Side-chain replacements in a nanobody against Spore-associated protein A

The target is Spore-associated protein A from Streptosporangium: MKLRRMAAAGLITTATLAGGMVTAGPASAASYNGSCGSGYSVSHSVSSTTGTVFVTYNSSNGYNCAVAIANRRYSTAVQMSVWIRLSSNHQKYKSEDGKFHSYAGPVFLYGKNSCIDYRGMIAGAGAGANKVACG

The starting nanobody, numbered sequentially along its chain, is: QVQLVESGGGLVQAEGSLRLSCLVSGDISSGYTLGWYRQAPGKQREFVARITSSGYTDYADSVRGRFTISKDNSKKTLYLQMGSLQPEDTAVYYCRLRSYNDYWGQGTQVTVSS

Predicted complex (target, then binder):
């Protein structure tokens, strides 16, 4: 688990085991990290061998947000991307692409009452889905 | 209408430190990323560091371990603490807010003398 800390240093004496938040299969499947901000809740996710793409939704404003999060922090930046688009109009899209250590995005797209498509790529592997989050 | 104003740049000797600030004014959404980018003469603008609204950080390889990004939500201010500065860190440093829209500041000059 991230941000523990601290004192690497320190210390975890402590948190011994498992009872954690998100499961891991091989040990380090990514958890949603809150990067879309307050008011957004995870509605969809899909994993690749290198990370997980999360879609969150804010019902107060009708926006979807996507973020691609690596299973681990890379010591050297690697190519990562995330995009989201309206299923009904592929010209309505948002994306981020670049070299990063841990995540790409967040990206935001208005989509109340609309289906979206999304995809994330991290270090050559990717995952996505179409026609989701339709409400 | 969001405006970003950087400050804190200047001239500093190698191995020195500076702290940059970026004041964010206007209404911003609850979901965002704030970041620092820099551009040296004759080069493309490059990523330095970023922090999400929830506090999750990321750094370019060239500055990791030397620079620290942080924010103060009550002051609506983004910071970059720069340590162990080298002449290669000389650049104009820009604040960026990315959310529903993409906003940039006008930049602040950092010059590191050898």
């Amino acid at each position: 688990m991230k941000l523990r800390r601290m004192a690497a240093a320190g210390l975890i004496t402590t948190a011994t085991l498992a009872g954690g938040m998100v499961t891991a299969g091989p040990a380090s499947a990514a958890s949603y990290n809150g990067s879309c901000g307050s008011g957004y809740s995870v509605s969809h996710s899909v994993s690749s061998t290198t990370g997980t793409v999360f879609v969150t939704y804010n019902s107060s404003n009708g926006y979807n947000c996507a973020v691609a999060i690596a299973n681990r922090r890379y010591s050297t930046a690697v190519q990562m991307s995330v995009w989201i688009r309206l299923s009904s109009n592929h010209q309505k899209y948002k994306s981020e692409d670049g070299k990063f250590h841990s995540y790409a995005g967040p990206v935001f797209l208005y989509g109340k009452n609309s289906c979206i498509d999304y995809r994330g790529m991290i270090a050559g592997a990717g995952a996505g889905a179409n026609k989701v989050a339709c409400g | 209408q969001v405006q970003l104003v950087e400050s804190g740049g200047g001239l500093v000797q190698a191995e020195g430190s500076l702290r940059l600030s970026c004041l964010v004014s206007g209404d911003i959404s609850s979901g965002y990323t704030l970041g620092w980018y820099r551009q040296a003469p004759g080069k493309q603008r490059e990523f330095v560091a970023r922090i999400t609204s929830s506090g999750y950080t990321d750094y370019a390889d060239s500055v990791r371990g030397r620079f620290t990004i942080s924010k103060d939500n009550s002051k609506k201010t983004l910071y970059l603490q720069m340590g162990s500065l080298q002449p290669e860190d000389t650049a104009v440093y820009y604040c960026r807010l990315r959310s529903y829209n993409d906003y940039w500041g006008q930049g602040t000059q950092v010059t590191v003398s050898s």

All structures and outcomes here are a model's predictions, not experimental measurements.

1. The first step pairs Y32I in CDR1 with T52Q in CDR2. Y32 grazes target S35 and F108, while T52 rests against target S35 and Y103. The predicted effect is negative, and the starting design remains the parent sequence. The variant cannot be placed reliably on the target, and either replacement could be responsible.

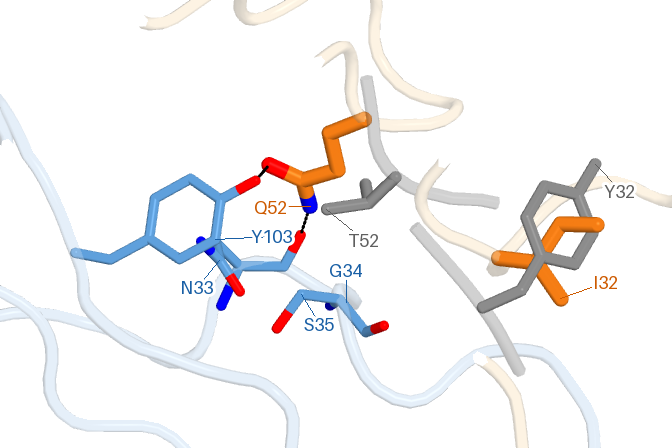
Y32I and T52Q near target N33, G34, S35 and Y103, with old side chains gray, new ones orange and target residues blue. Here and below, any dashes link polar atoms that lie close in one sampled model; a bond that most other predictions lack is treated as absent in the text.

2. S30L replaces a CDR1 serine that hydrogen-bonds to the backbone and side chain of target S38. Predicted affinity falls, so serine stays. No dependable binding position emerges, possibly because leucine adds bulk and lacks the hydroxyl that pairs with S38.

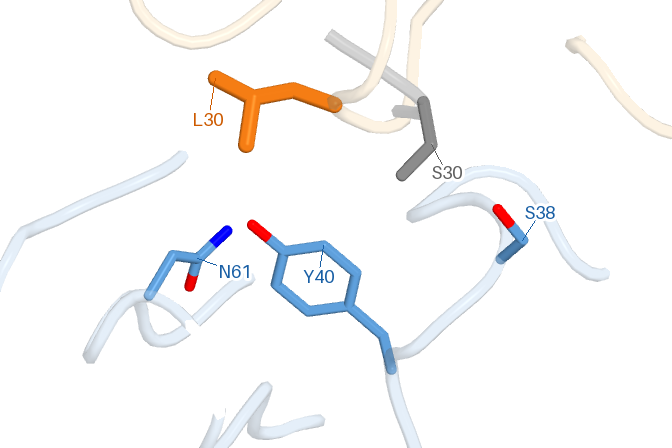
S30L beside target S38, Y40 and N61.

3. In CDR3, R98V removes an arginine that hydrogen-bonds to the backbone of target S95. Predicted binding is essentially unchanged, and the parent sequence is kept. Valine only brushes target P106, and the nanobody shifts. Some CDR2 contacts disappear while others form, along with a salt bridge from framework D61 to target K99, so gains may offset losses.

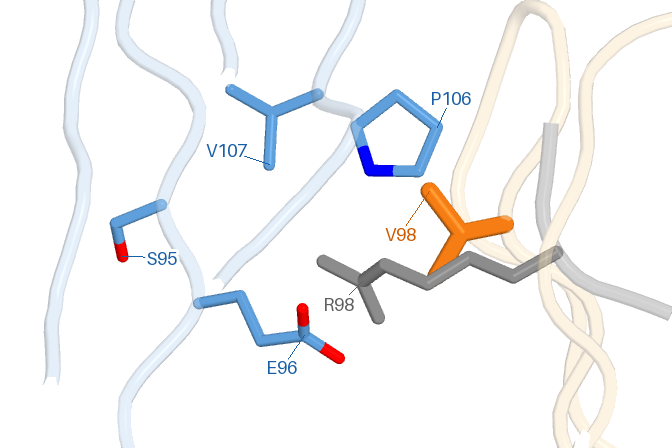
R98V with target S95, E96, P106 and V107.

4. S54A takes the hydroxyl from a CDR2 serine bonded to the backbone of target G34. The modelled interface improves, and this variant becomes the parent sequence. Alanine lies lightly against target G34 and S35, and binder D58 gains packing on target F100. The lost hydrogen bond may have scarcely repaid the cost of stripping water from the hydroxyl.

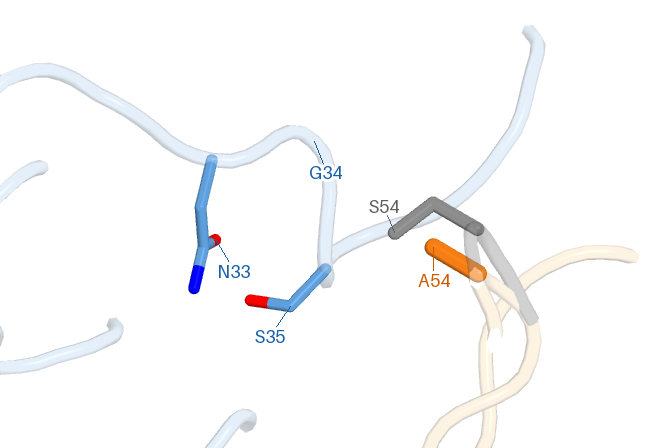
S54A next to target N33, G34 and S35.

5. G31M in CDR1 is combined with Y56K in CDR2. G31 skims target C36, G37 and F108; Y56 packs against and hydrogen-bonds with target N33 and Y103. The pair is expected to reduce affinity sharply and is discarded. With no credible pose to inspect, crowding at 31 and loss of the ring at 56 are both possible causes.

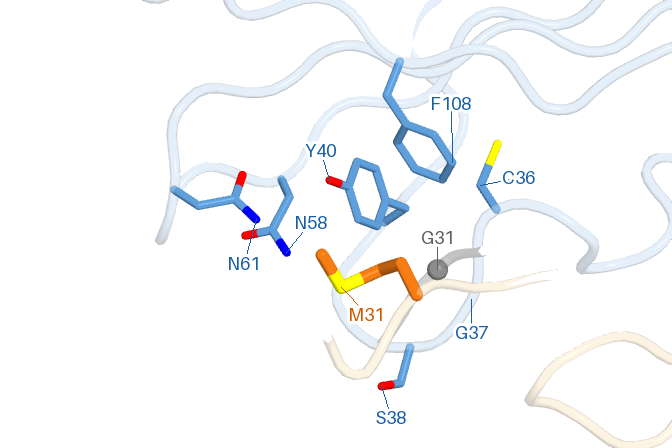
G31M among target C36, G37, S38 and F108.

6. Y100L alters a CDR3 tyrosine that hydrogen-bonds to target Y40 and N61, packs against target Y63 and F108, and bonds through its backbone to target K94. Predicted affinity rises, and leucine enters the parent sequence. It keeps the packing and the backbone bond but gives up the links to Y40 and N61. A compact nonpolar side chain seems to suit these aromatic neighbours better than a long one with a polar tip.

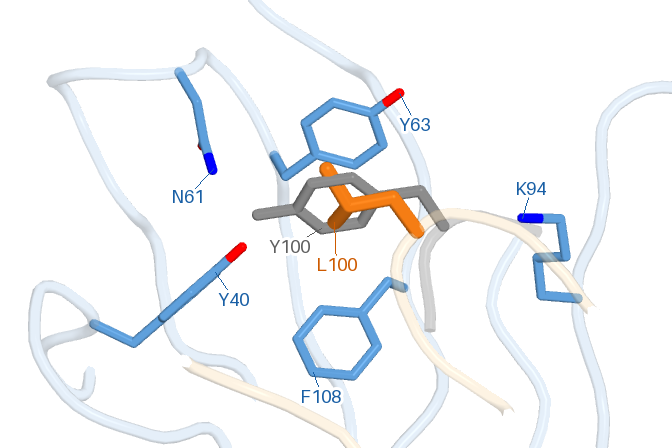
Y100L with target Y40, N61, Y63, K94 and F108.

7. This step makes T33Q in CDR1 and Y59M in CDR2. T33 has only marginal contact with target G105 and P106, and the backbone of Y59 hydrogen-bonds to target H101. The predicted effect is strongly positive, and both replacements are carried forward. Q33 hydrogen-bonds to target E96 and the G105 backbone, while M59 just grazes H101 and binder T52 loses its packing on target S35. Glutamine's longer reach is a plausible explanation, but neither replacement is tested alone.

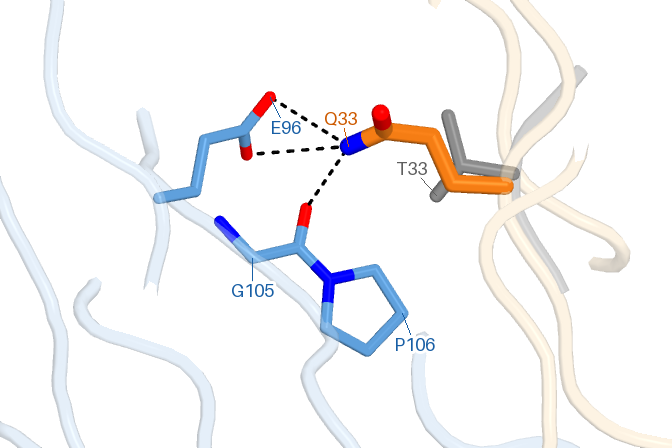
T33Q facing target E96, G105 and P106.

8. S30I is paired with Y56N. S30 hydrogen-bonds to and rests on target S38, while Y56 lies against target N33 and Y103. The modelled interface deteriorates, leaving the parent sequence in place. I30 still touches S38 but without hydrogen bonds, and N56 holds Y103 but loses N33. Either loss could account for the decline.

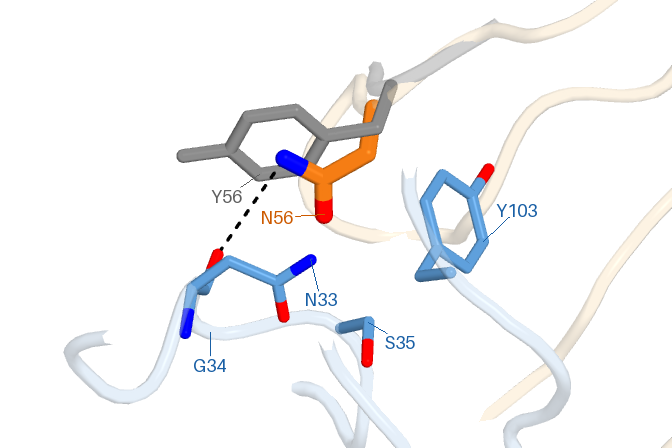
Y56N alongside target N33, G34, S35 and Y103.

9. S30I now accompanies L100P, altering the serine at target S38 and the leucine that meets target Y63, F108 and K94. The combination is predicted to impair binding severely and is dropped. I30 has no lasting contact, and binder Y56, D58 and R64 also lose interactions. Proline retains the aromatic packing but not the bond to K94, as expected of a residue with no backbone NH, though its share of the damage is unknown.

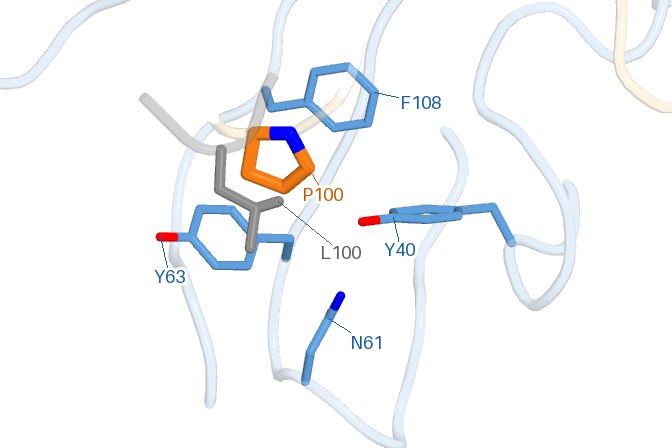
L100P near target Y40, N61, Y63 and F108.

10. Q33K and T52F replace the glutamine bonded to target E96 and G105 and the threonine resting on target Y103. Predicted affinity falls steeply, and neither is retained. K33 forms a salt bridge with E96 but loses G105, while F52 still meets Y103. The nanobody moves, S30 trades its side-chain bonds to target S38 for other contacts, and framework F47 leaves target F100. The new charge pair apparently cannot compensate for the altered fit.

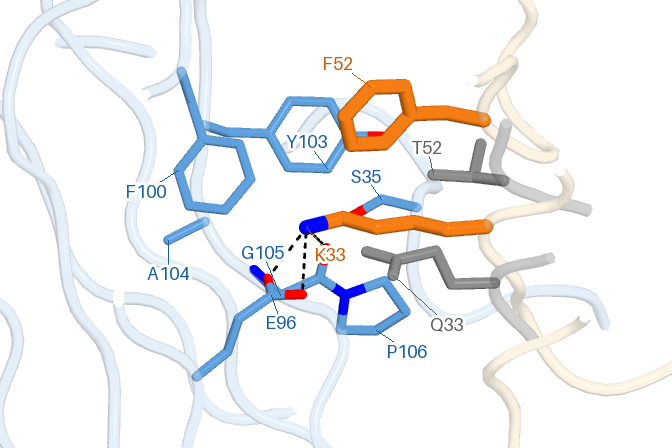
Q33K and T52F with target E96, F100, Y103 and G105.

11. D58L changes a CDR2 aspartate that packs against target F100 and H101 and hydrogen-bonds to the histidine's backbone and side chain. The predicted effect is strongly negative, so aspartate stays. The variant finds no well-defined pose. Leucine is similar in shape but cannot accept hydrogen bonds, suggesting that H101 needs a polar partner here.

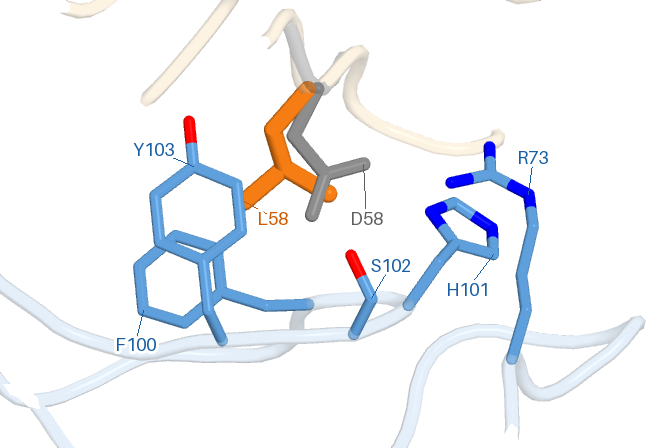
D58L overlaid on the parent's pose, near target R73, F100, H101 and Y103.

12. G31Y puts a ring on the glycine lying just off target C36, G37 and F108. It is expected to reduce affinity greatly and is not adopted. As in step 5, the placement is unreliable. There may be no room for a large side chain, or CDR1 may depend on glycine's flexibility.

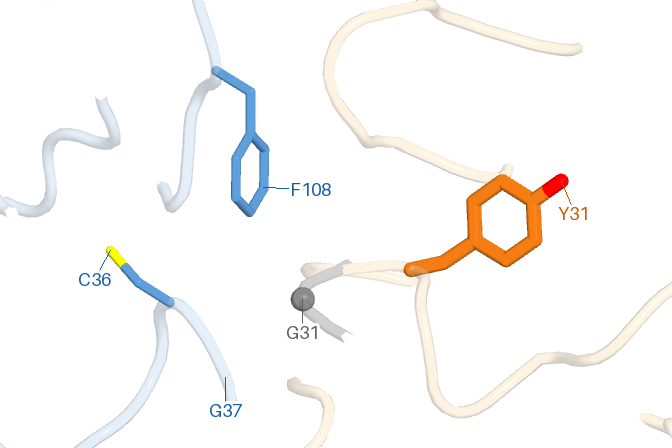
G31Y overlaid on the parent's pose, beside target C36, G37 and F108.

13. Y32F removes the hydroxyl from a tyrosine in light contact with target S35, P106 and F108. Predicted affinity holds about level, and the parent sequence stands. Phenylalanine makes the same faint contacts, so the hydroxyl appears to contribute little.

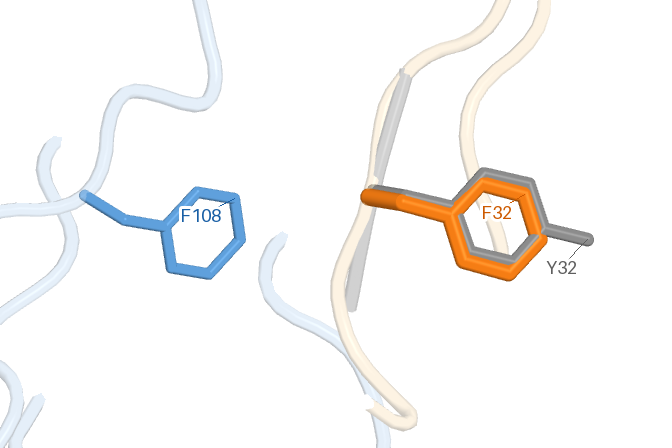
Y32F near target F108.

14. T52S trims a methyl group from the threonine packed against target Y103. The modelled interface deteriorates markedly, and threonine is kept. Serine only skims target S35 and Y103. The methyl probably fills a small space against the ring, and its branching may also steady CDR2.

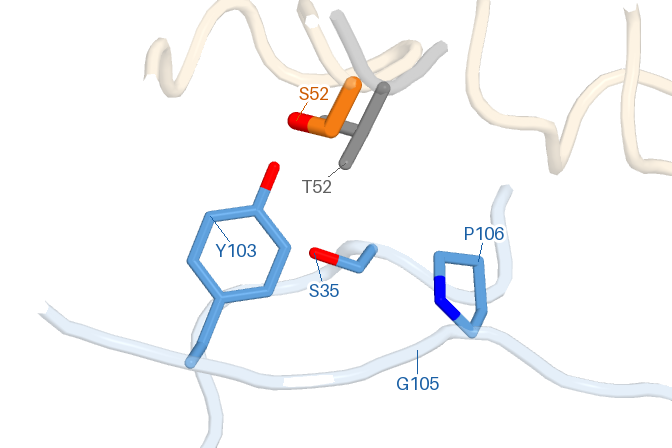
T52S with target S35, Y103, G105 and P106.

15. R50F replaces a CDR2 arginine that forms a salt bridge with target E96, packs on target F100 and Y103, and hydrogen-bonds to the Y103 backbone. The replacement is predicted to impair binding greatly and is set aside. No trustworthy pose results. A phenyl ring could pack against aromatics, but it supplies neither charge nor a hydrogen-bond donor.

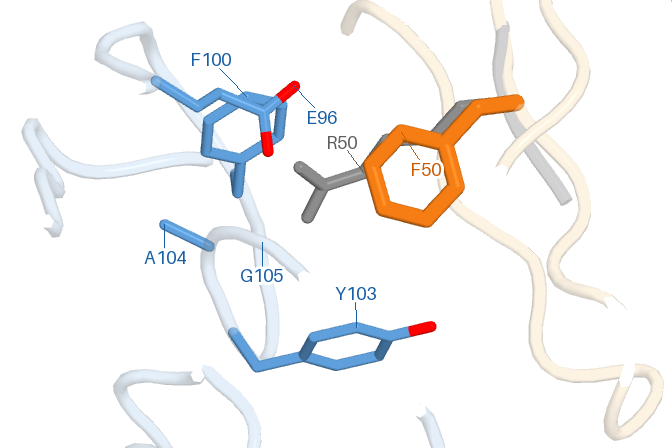
R50F amid target E96, F100, Y103 and G105.

16. R50G strips away that same side chain, which spans target E96, F100 and Y103. Predicted affinity drops sharply, and arginine remains. Glycine makes no stable contact, binder Q33 loses its bonds to target E96 and G105, and binder D58 loses its bond to the target H101 side chain. R50 therefore seems to organize its neighbours as well as making its own contacts.

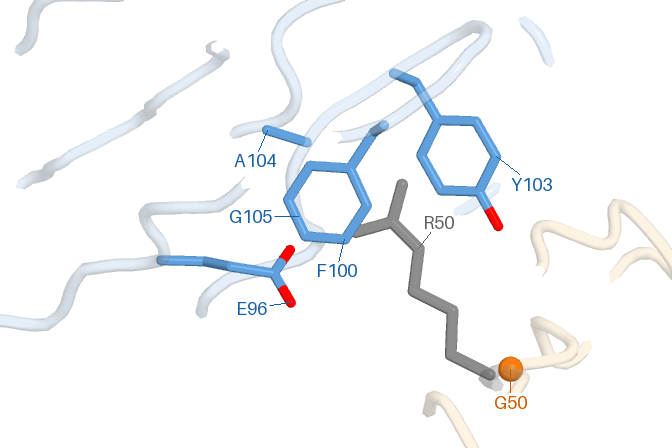
R50G amid target E96, F100, Y103 and G105.

17. L100Y restores tyrosine where leucine packs against target Y63 and F108 and bonds through its backbone to target K94. The predicted effect is negative, so leucine is retained. Tyrosine keeps Y63 and K94 but loses F108, and its earlier bonds to target Y40 and N61 do not return. This agrees with step 6 in suggesting that leucine fits better.

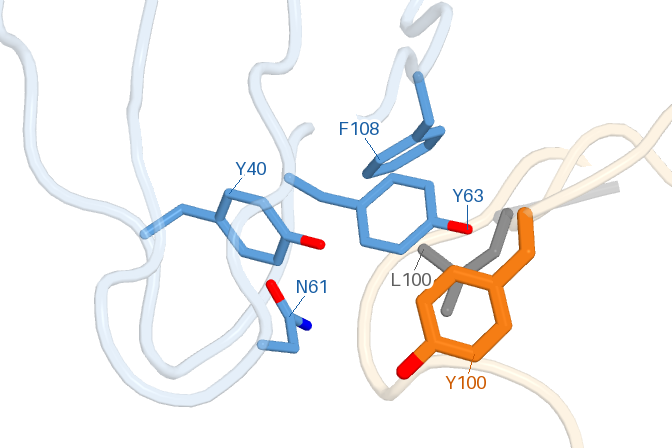
L100Y beside target Y40, N61, Y63 and F108.

18. S53T in CDR2 and S99T in CDR3 each add a methyl group. S53 brushes target S35 and G37, and S99 brushes target F108. Together they are expected to reduce affinity substantially, and the parent sequence is unchanged. The pose becomes uncertain, and such slight original contacts do not explain why or show which replacement is responsible.

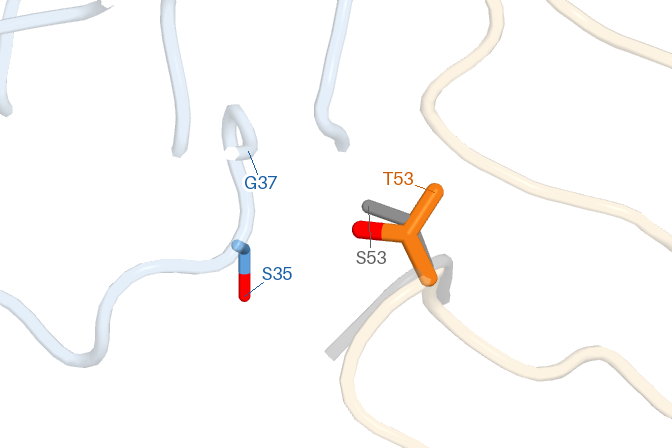
S53T overlaid on the parent's pose, near target S35 and G37.

The best design comes from step 7 and carries T33Q, S54A, Y59M and Y100L. Its modelled interface is confidently placed, and its predicted binding is far better than at the start.

Its sequence is: QVQLVESGGGLVQAEGSLRLSCLVSGDISSGYQLGWYRQAPGKQREFVARITSAGYTDMADSVRGRFTISKDNSKKTLYLQMGSLQPEDTAVYYCRLRSLNDYWGQGTQVTVSS

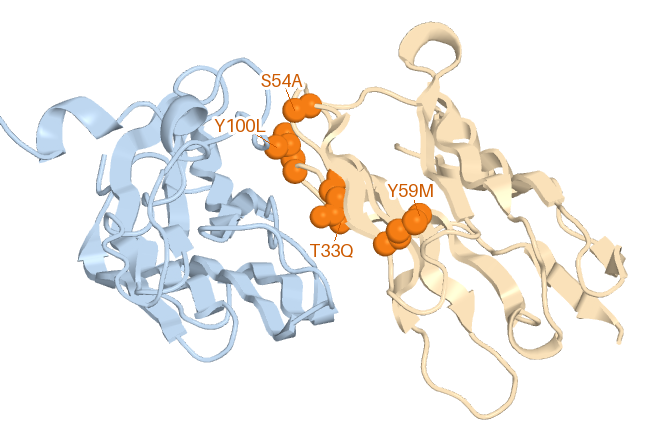
The final complex, with the target pale blue, the binder pale orange and side chains that differ from the start as orange spheres.

The predictions favor a binder centred on target E96, F100, H101 and Y103. This patch calls for arginine at binder position 50, combining charge with packing, a hydrogen-bond acceptor such as aspartate at 58, and a small branched threonine at 52. Glutamine at 33 links target E96 and G105, although its benefit is seen only together with M59. Binder F47, Y56, D61, R64 and R98 add supporting contacts.

At the edges, the predictions favor serine at binder position 30 for target S38, alanine over serine at 54, and leucine with an intact backbone bond at 100 for target Y63, F108 and K94. Position 32 tolerates phenylalanine, and 98 tolerated valine in the starting design. They disfavor bulk at 31, nonpolar replacements at 30, 50 and 58, and shrinking 52. Proline at 100, shorter or charged residues at 56 and threonine at 53 and 99 also merit caution, although each was tried only in combination.